A helical minibinder against a winged helix-turn-helix protein from Natroniella

The starting design was a 64-residue minibinder that laid its first two helices against the target, a winged helix-turn-helix domain-containing protein from Natroniella. All structures and binding effects here were computed, not measured, and may be mistaken.

Target sequence: MKLNYKIWLENEQGERVMGKGLLALLSFIDQTGSINKAAKELEMSYRAAWGKLNKAEEELGYDLIERRSGGRGGGGSRLTEKGNNLLDKFNKFSKKVDQELNIMFLDFFDR

Starting design: SVEELIEEMMEEAEIALENGDKEDFNDLIQELFDILFEEENEELLEELMSKYPDAAEEFKKRKQ

Folding the sequences together gives this model.
């Protein structure tokens, strides 16, 4: 038996601004430099990934992604400073929650 | 808007091409062709199909 759970963040109006899907999308964009490669990894269309990013940016009130023109040697997409900060904070928060919930799960179900 | 999506997809496709990312380019351009076809944007669709004849051939085969 193993624990499974979901975490998401909402604004005060109850609208989702961050969750596992957006976290994964931002993480793959950070790793690959490409919205399309991130979308492909998550088995979604570019349109779907673009829409998810735009909705999140609208709800947060700031950009998460910026376009970088690289000239010779490449261009792409990258996280903004605020996008990187959000990704880092949510990763650290999620890791802590996972550790604490698994400890509680074992304490409750192994007794 | 769909216009903003189209502009972003065109830009990302060009970047993929400049980077030599042929698979990314083709994935993007095929989805872009589908969107332009659905939106009945024949002018831009024909322009891009003329610019990328191999991708256009693939698109035409998919639409048969």
């Amino acid at each position: 038996m193993k624990l499974n759970y979901k975490i998401w963040l909402e604004n005060e109006q109850g609208e989702r601004v961050m969750g596992k899907g957006l976290l994964a999308l931002l993480s793959f964009i950070d790793q690959t430099g490409s919205i399309n490669k991130a979308a492909k990894e998550l088995e979604m269309s570019y349109r779907a990934a673009w829409g998810k990013l735009n909705k999140a940016e609208e709800e947060l009130g700031y950009d998460l992604i910026e376009r970088r023109s690289g000239g010779r040697g490449g261009g792409g997409s990258r996280l903004t400073e605020k996008g990187n900060n959000l990704l880092d904070k949510f990763n650290k928060f999620s890791k802590k929650v996972d550790q604490e919930l698994n400890i509680m799960f074992l304490d409750f179900f192994d007794r | 808007s769909v216009e903003e999506l189209i502009e972003e997809m065109m830009e990302e496709a060009e970047i993929a091409l400049e980077n030599g990312d042929k698979e990314d380019f083709n994935d993007l351009i095929q989805e872009l062709f589908d969107i332009l076809f659905e939106e009945e944007n024949e002018e831009l669709l024909e322009e891009l199909m003329s610019k990328y004849p191999d991708a256009a051939e693939e698109f035409k085969k998919r639409k048969q």

The binder's first helix ran past the target's Y46 and W50, its strand residue R67, and a loop holding G75 and G76. The second helix met the target's N36, K37, K40 and S45 through R47.

E12N replaced a binder glutamate that hydrogen-bonded to the target's S34, Y46 and the backbone of I35 and N36, and formed a salt bridge with R67. The variant ranked about level with the start and was not kept. Asparagine retained only the bond to Y46, but binder D24 gained bonds to S34 and N36, which may have compensated.

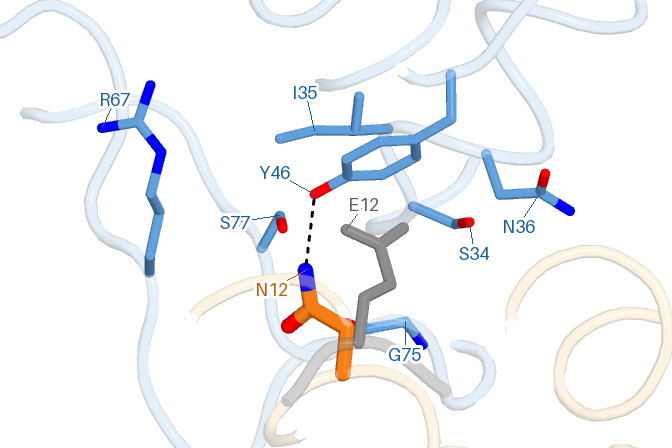
E12N beside target S34, I35, N36, Y46 and R67, with the old side chain gray, the new one orange and target residues blue. The close-ups each come from a single predicted structure, whose polar contacts are dashed; the text goes by what most predictions agree on, which may be fewer bonds.

E4G removed a first-helix side chain that rested against the target's W50. Predicted affinity was essentially unchanged, and the starting design stayed. Glycine hardly reached the ring, suggesting that the glutamate's contact had added little.

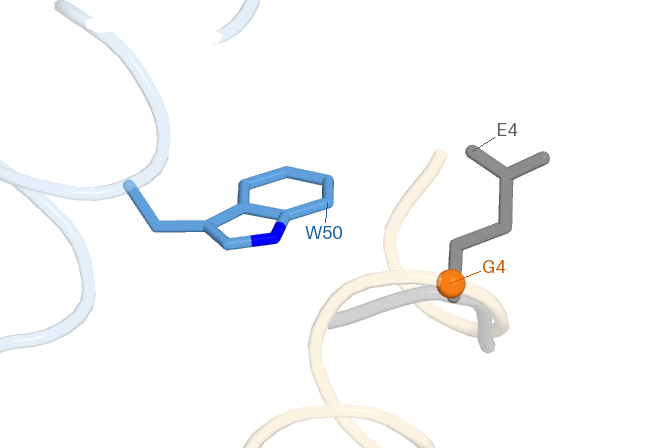
E4G near target W50.

E31L replaced a second-helix glutamate that lay against the target's S45 and Y46 and hydrogen-bonded to the backbone of Y46 and R47. This variant was a poorer predicted binder and was dropped. Leucine only grazed N36 and Y46. Backbone NH groups at the start of a helix suit a carboxylate, and leucine probably left them without a partner.

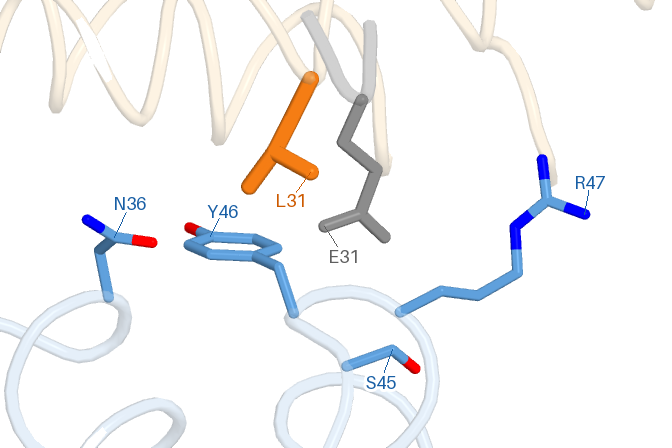
E31L with target N36, S45, Y46 and R47.

E11H changed a first-helix glutamate that leaned on the target's R67 and formed a salt bridge with it. The variant scored above the start and became the working design. Histidine kept the contact without the salt bridge. Its flat ring may suit arginine's flat guanidinium group, though the contacts alone did not explain the gain.

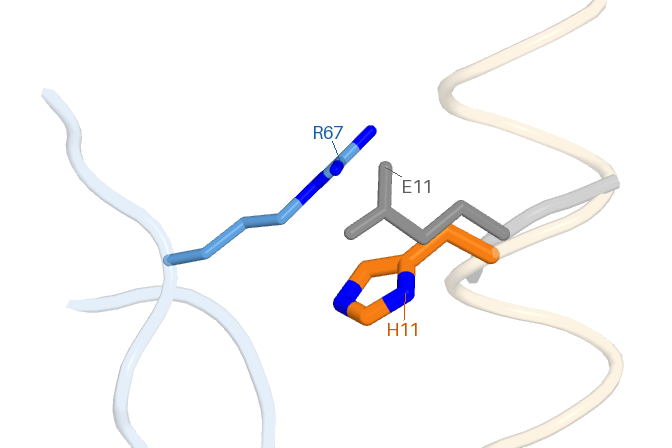
E11H next to target R67.

I15Y put an aromatic ring where the binder's isoleucine lay on the target's G75 and G76. It ranked alongside the working design and was not adopted. Tyrosine covered the same two glycines, apparently with no benefit from its size or hydroxyl.

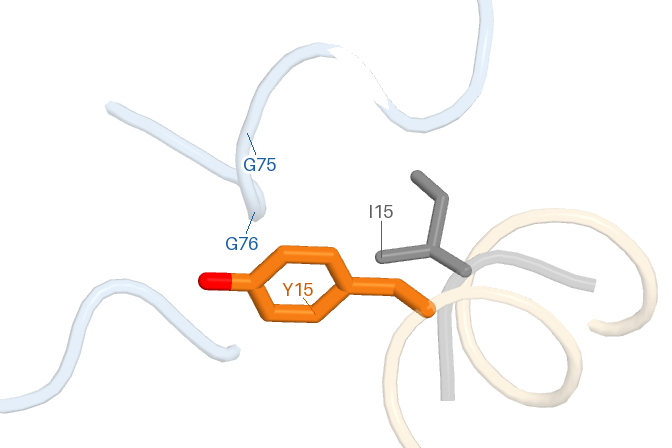
I15Y by target G75 and G76.

I15F placed phenylalanine at the same glycine-facing position. Predicted binding again held steady, so isoleucine stayed. The ring also reached the target's G74, but this loop seemed indifferent to which of these bulky side chains covered it.

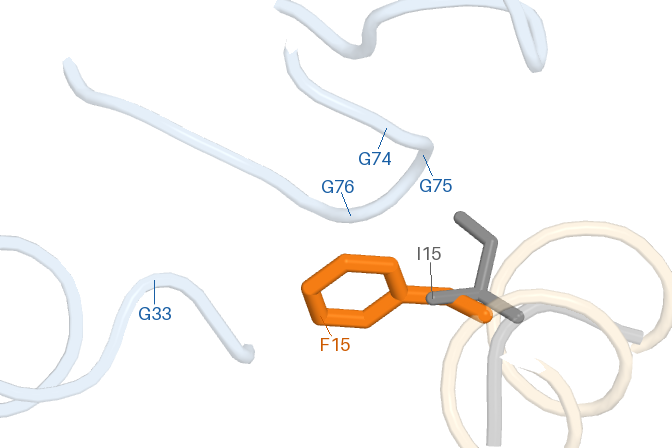
I15F with target G33, G74, G75 and G76.

M9Q exchanged a first-helix methionine that sat against the target's Y46. The variant was predicted to bind far worse and was discarded. Glutamine still touched Y46, while binder E12 lost its hydrogen bond to that tyrosine and binder E8 gained one to W50. Since the two side chains are similar in length, the likely problem was a polar amide in a spot better suited to nonpolar packing.

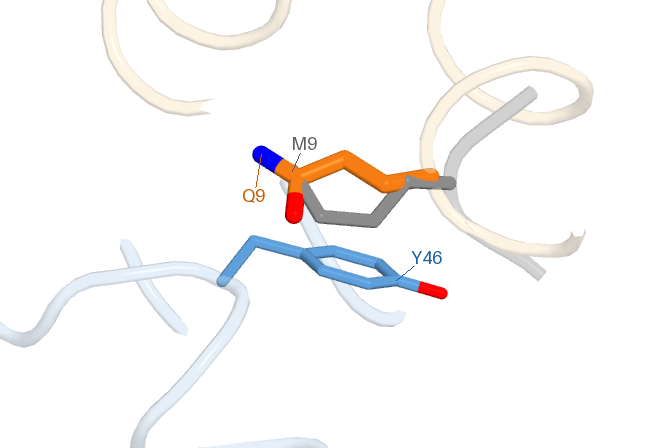
M9Q beside target Y46.

L28T replaced the second-helix leucine that nestled against the target's N36 and Y46. It ranked far below the working design and was set aside. The model could not place the complex with confidence, so no new contacts could be read. Threonine is shorter, more polar and less favorable in helices, and any of these could have mattered.

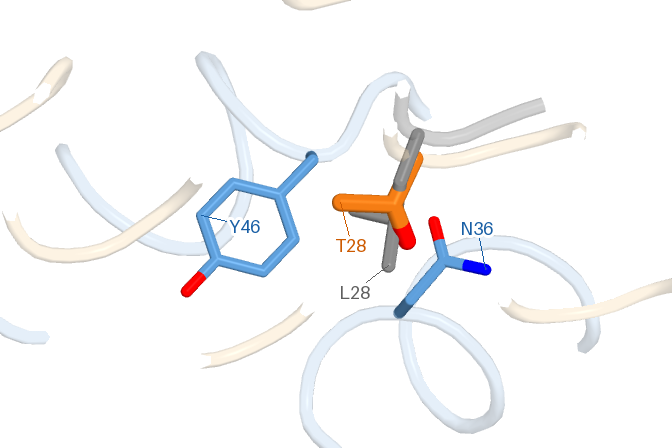
L28T with target N36 and Y46.

D21P changed an aspartate in the loop between the binder's first two helices, where it formed a salt bridge with the target's K37. Predicted affinity stayed about the same, and the replacement was not kept. Proline only brushed K37, and binder E12 lost its bonds to the target's Y46 and I35 backbone. Neither those bonds nor the salt bridge appeared essential.

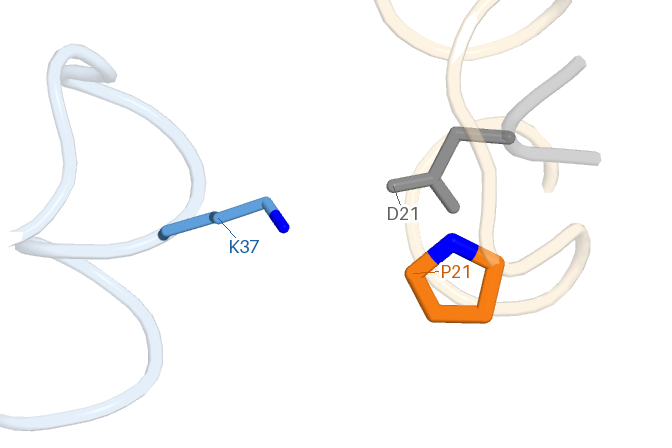
D21P near target K37.

L28N put an amide in place of the leucine against the target's N36 and Y46. The result was a much poorer predicted binder, and leucine stayed. No reliable arrangement emerged. Asparagine branches like leucine and could in principle bond to N36, so its showing pointed to a need for nonpolar surface.

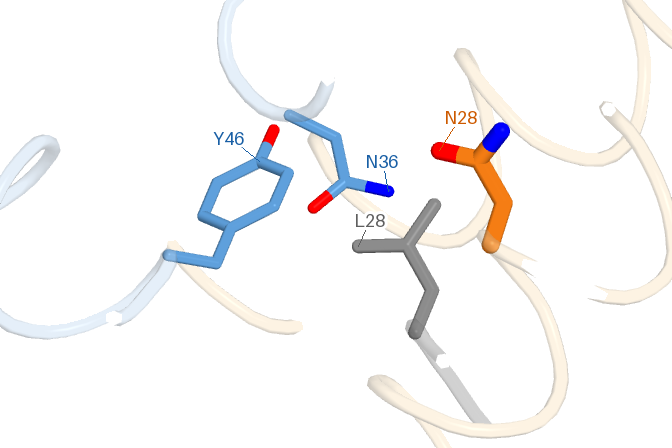
L28N beside target N36 and Y46.

E39Q neutralized a second-helix glutamate that made only glancing contact with the target's R47. The variant scored level with the working design and was not carried forward. Glutamine remained just as marginal, consistent with a position at the edge of the interface.

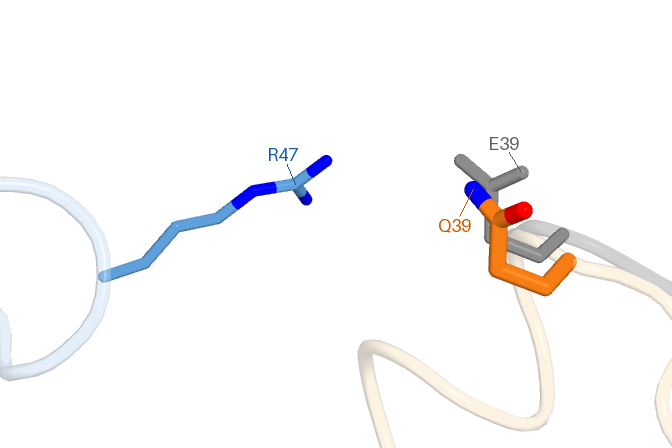
E39Q near target R47.

L28D introduced a negative charge where leucine met the target's N36 and Y46. Predicted affinity was much lower, and the variant was dropped. Its placement was again uncertain. Threonine, asparagine and aspartate all gave up hydrophobic bulk, the simplest explanation for their shared outcome.

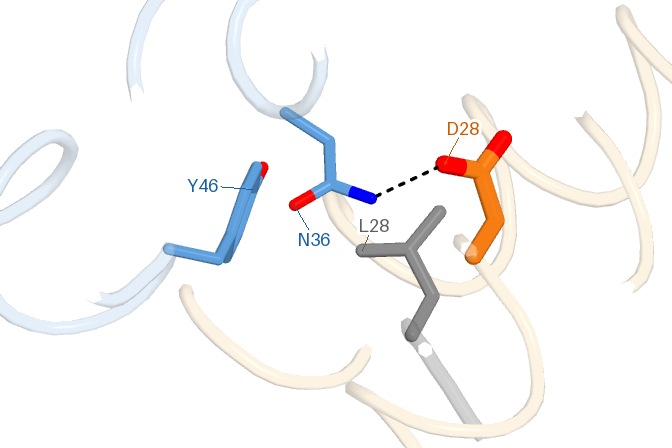
L28D with target N36 and Y46.

D21W swapped the binder's loop aspartate, the partner of target K37, for tryptophan. The ranking hardly moved, and aspartate was retained. The ring lay against the lysine in place of the salt bridge. Together with the proline variant, this suggested a tolerant position.

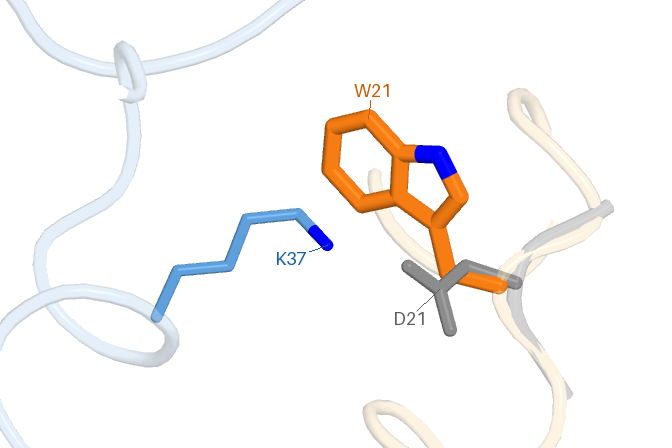
D21W next to target K37.

E8W replaced a first-helix glutamate that touched the target's W50 and formed a salt bridge with R67. This variant was predicted to bind better and became the working design, carrying E11H with it. Tryptophan contacted the target's I35, W50, I65, E66 and R67, while binder H11 newly reached G76. The large ring probably filled a partly hydrophobic patch between the target's helices and strand, repaying the lost salt bridge.

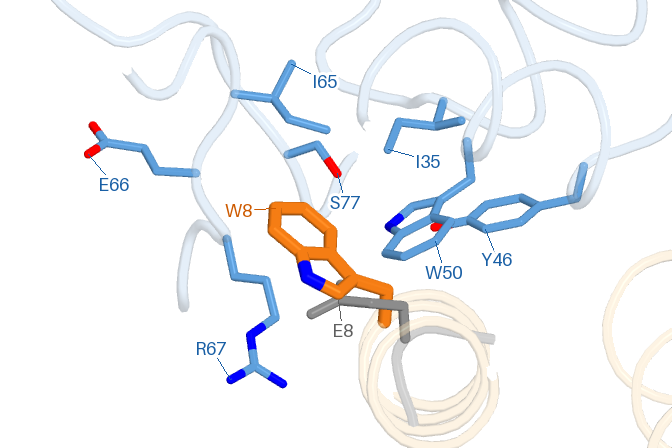
E8W among target I35, Y46, W50, I65, E66 and R67.

E12K reversed the charge of the binder glutamate that still hydrogen-bonded to the target's S34, Y46 and the backbone of I35 and N36. It scored far below the working design and was discarded. Lysine bonded only to the backbone of target G76, and binder H11 lost contact with R67. Because neutral asparagine had been tolerated, albeit in an earlier design, the lost bonds were probably not the whole cause. A long, positive side chain likely fitted poorly near R67 and the NH groups at the start of a target helix.

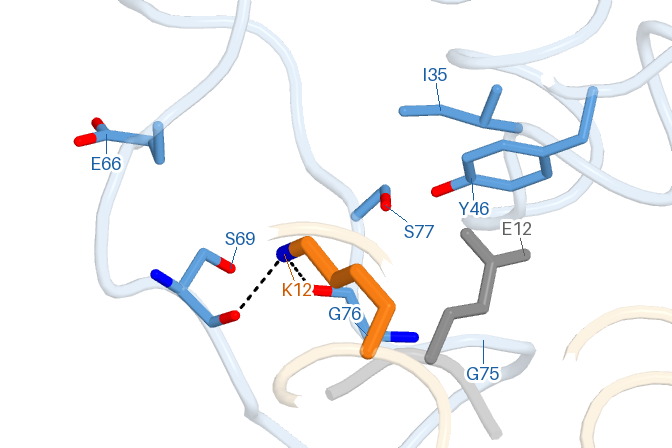
E12K with target I35, Y46, E66, G75 and G76.

E4K+L17Y combined two first-helix replacements: the glutamate had rested on the target's W50, while the leucine had no lasting target contact. The pair ranked higher and became the working design. Lysine still lay against W50, tyrosine made no consistent target contact, and binder D24 gained a backbone hydrogen bond to the target's N36. The contacts gave no clear reason for the gain, and neither replacement was tested alone.

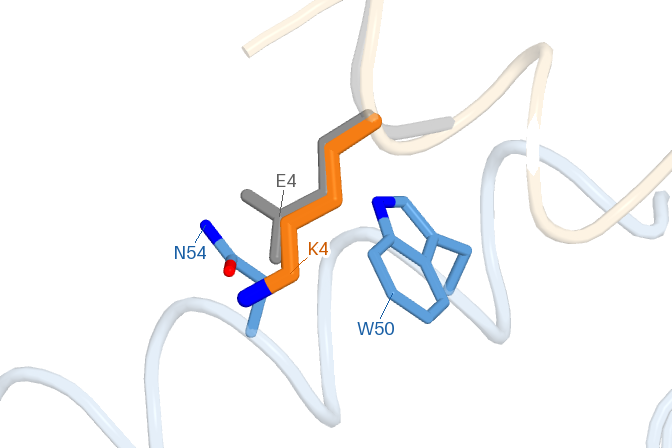
E4K near target W50 and N54.

That design, E4K+E8W+E11H+L17Y, was the best overall. It ranked far above the start, and its interface was modelled with confidence.

Final design: SVEKLIEWMMHEAEIAYENGDKEDFNDLIQELFDILFEEENEELLEELMSKYPDAAEEFKKRKQ

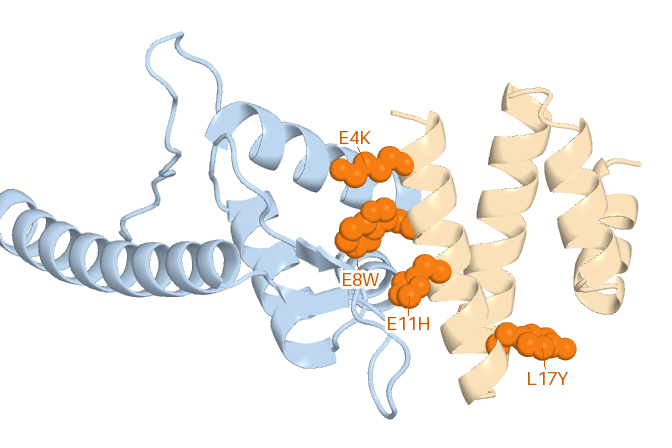
The final complex, with the target pale blue, the binder pale orange and side chains that differ from the start as orange spheres.

For this target, the predictions favored nonpolar cover around its Y46, supplied by binder M9 and L28, and a large aromatic at binder position 8 beside its W50 and I65. Binder L5 also lay against Y46 and W50 but was never varied. Histidine was preferred to glutamate at position 11, where it finally touched the target's R67 and bonded to the backbone of R68 and G76. Glutamates at 12 and 31 supplied hydrogen bonds to the backbone at the starts of two target helices, although asparagine was tolerated at 12. Binder positions 15, 21 and 39 accepted the replacements tried without gain, and the salt bridges from positions 8, 11 and 21 were dispensable. The predictions argued against polar side chains at 9 and 28, lysine at 12 and leucine at 31.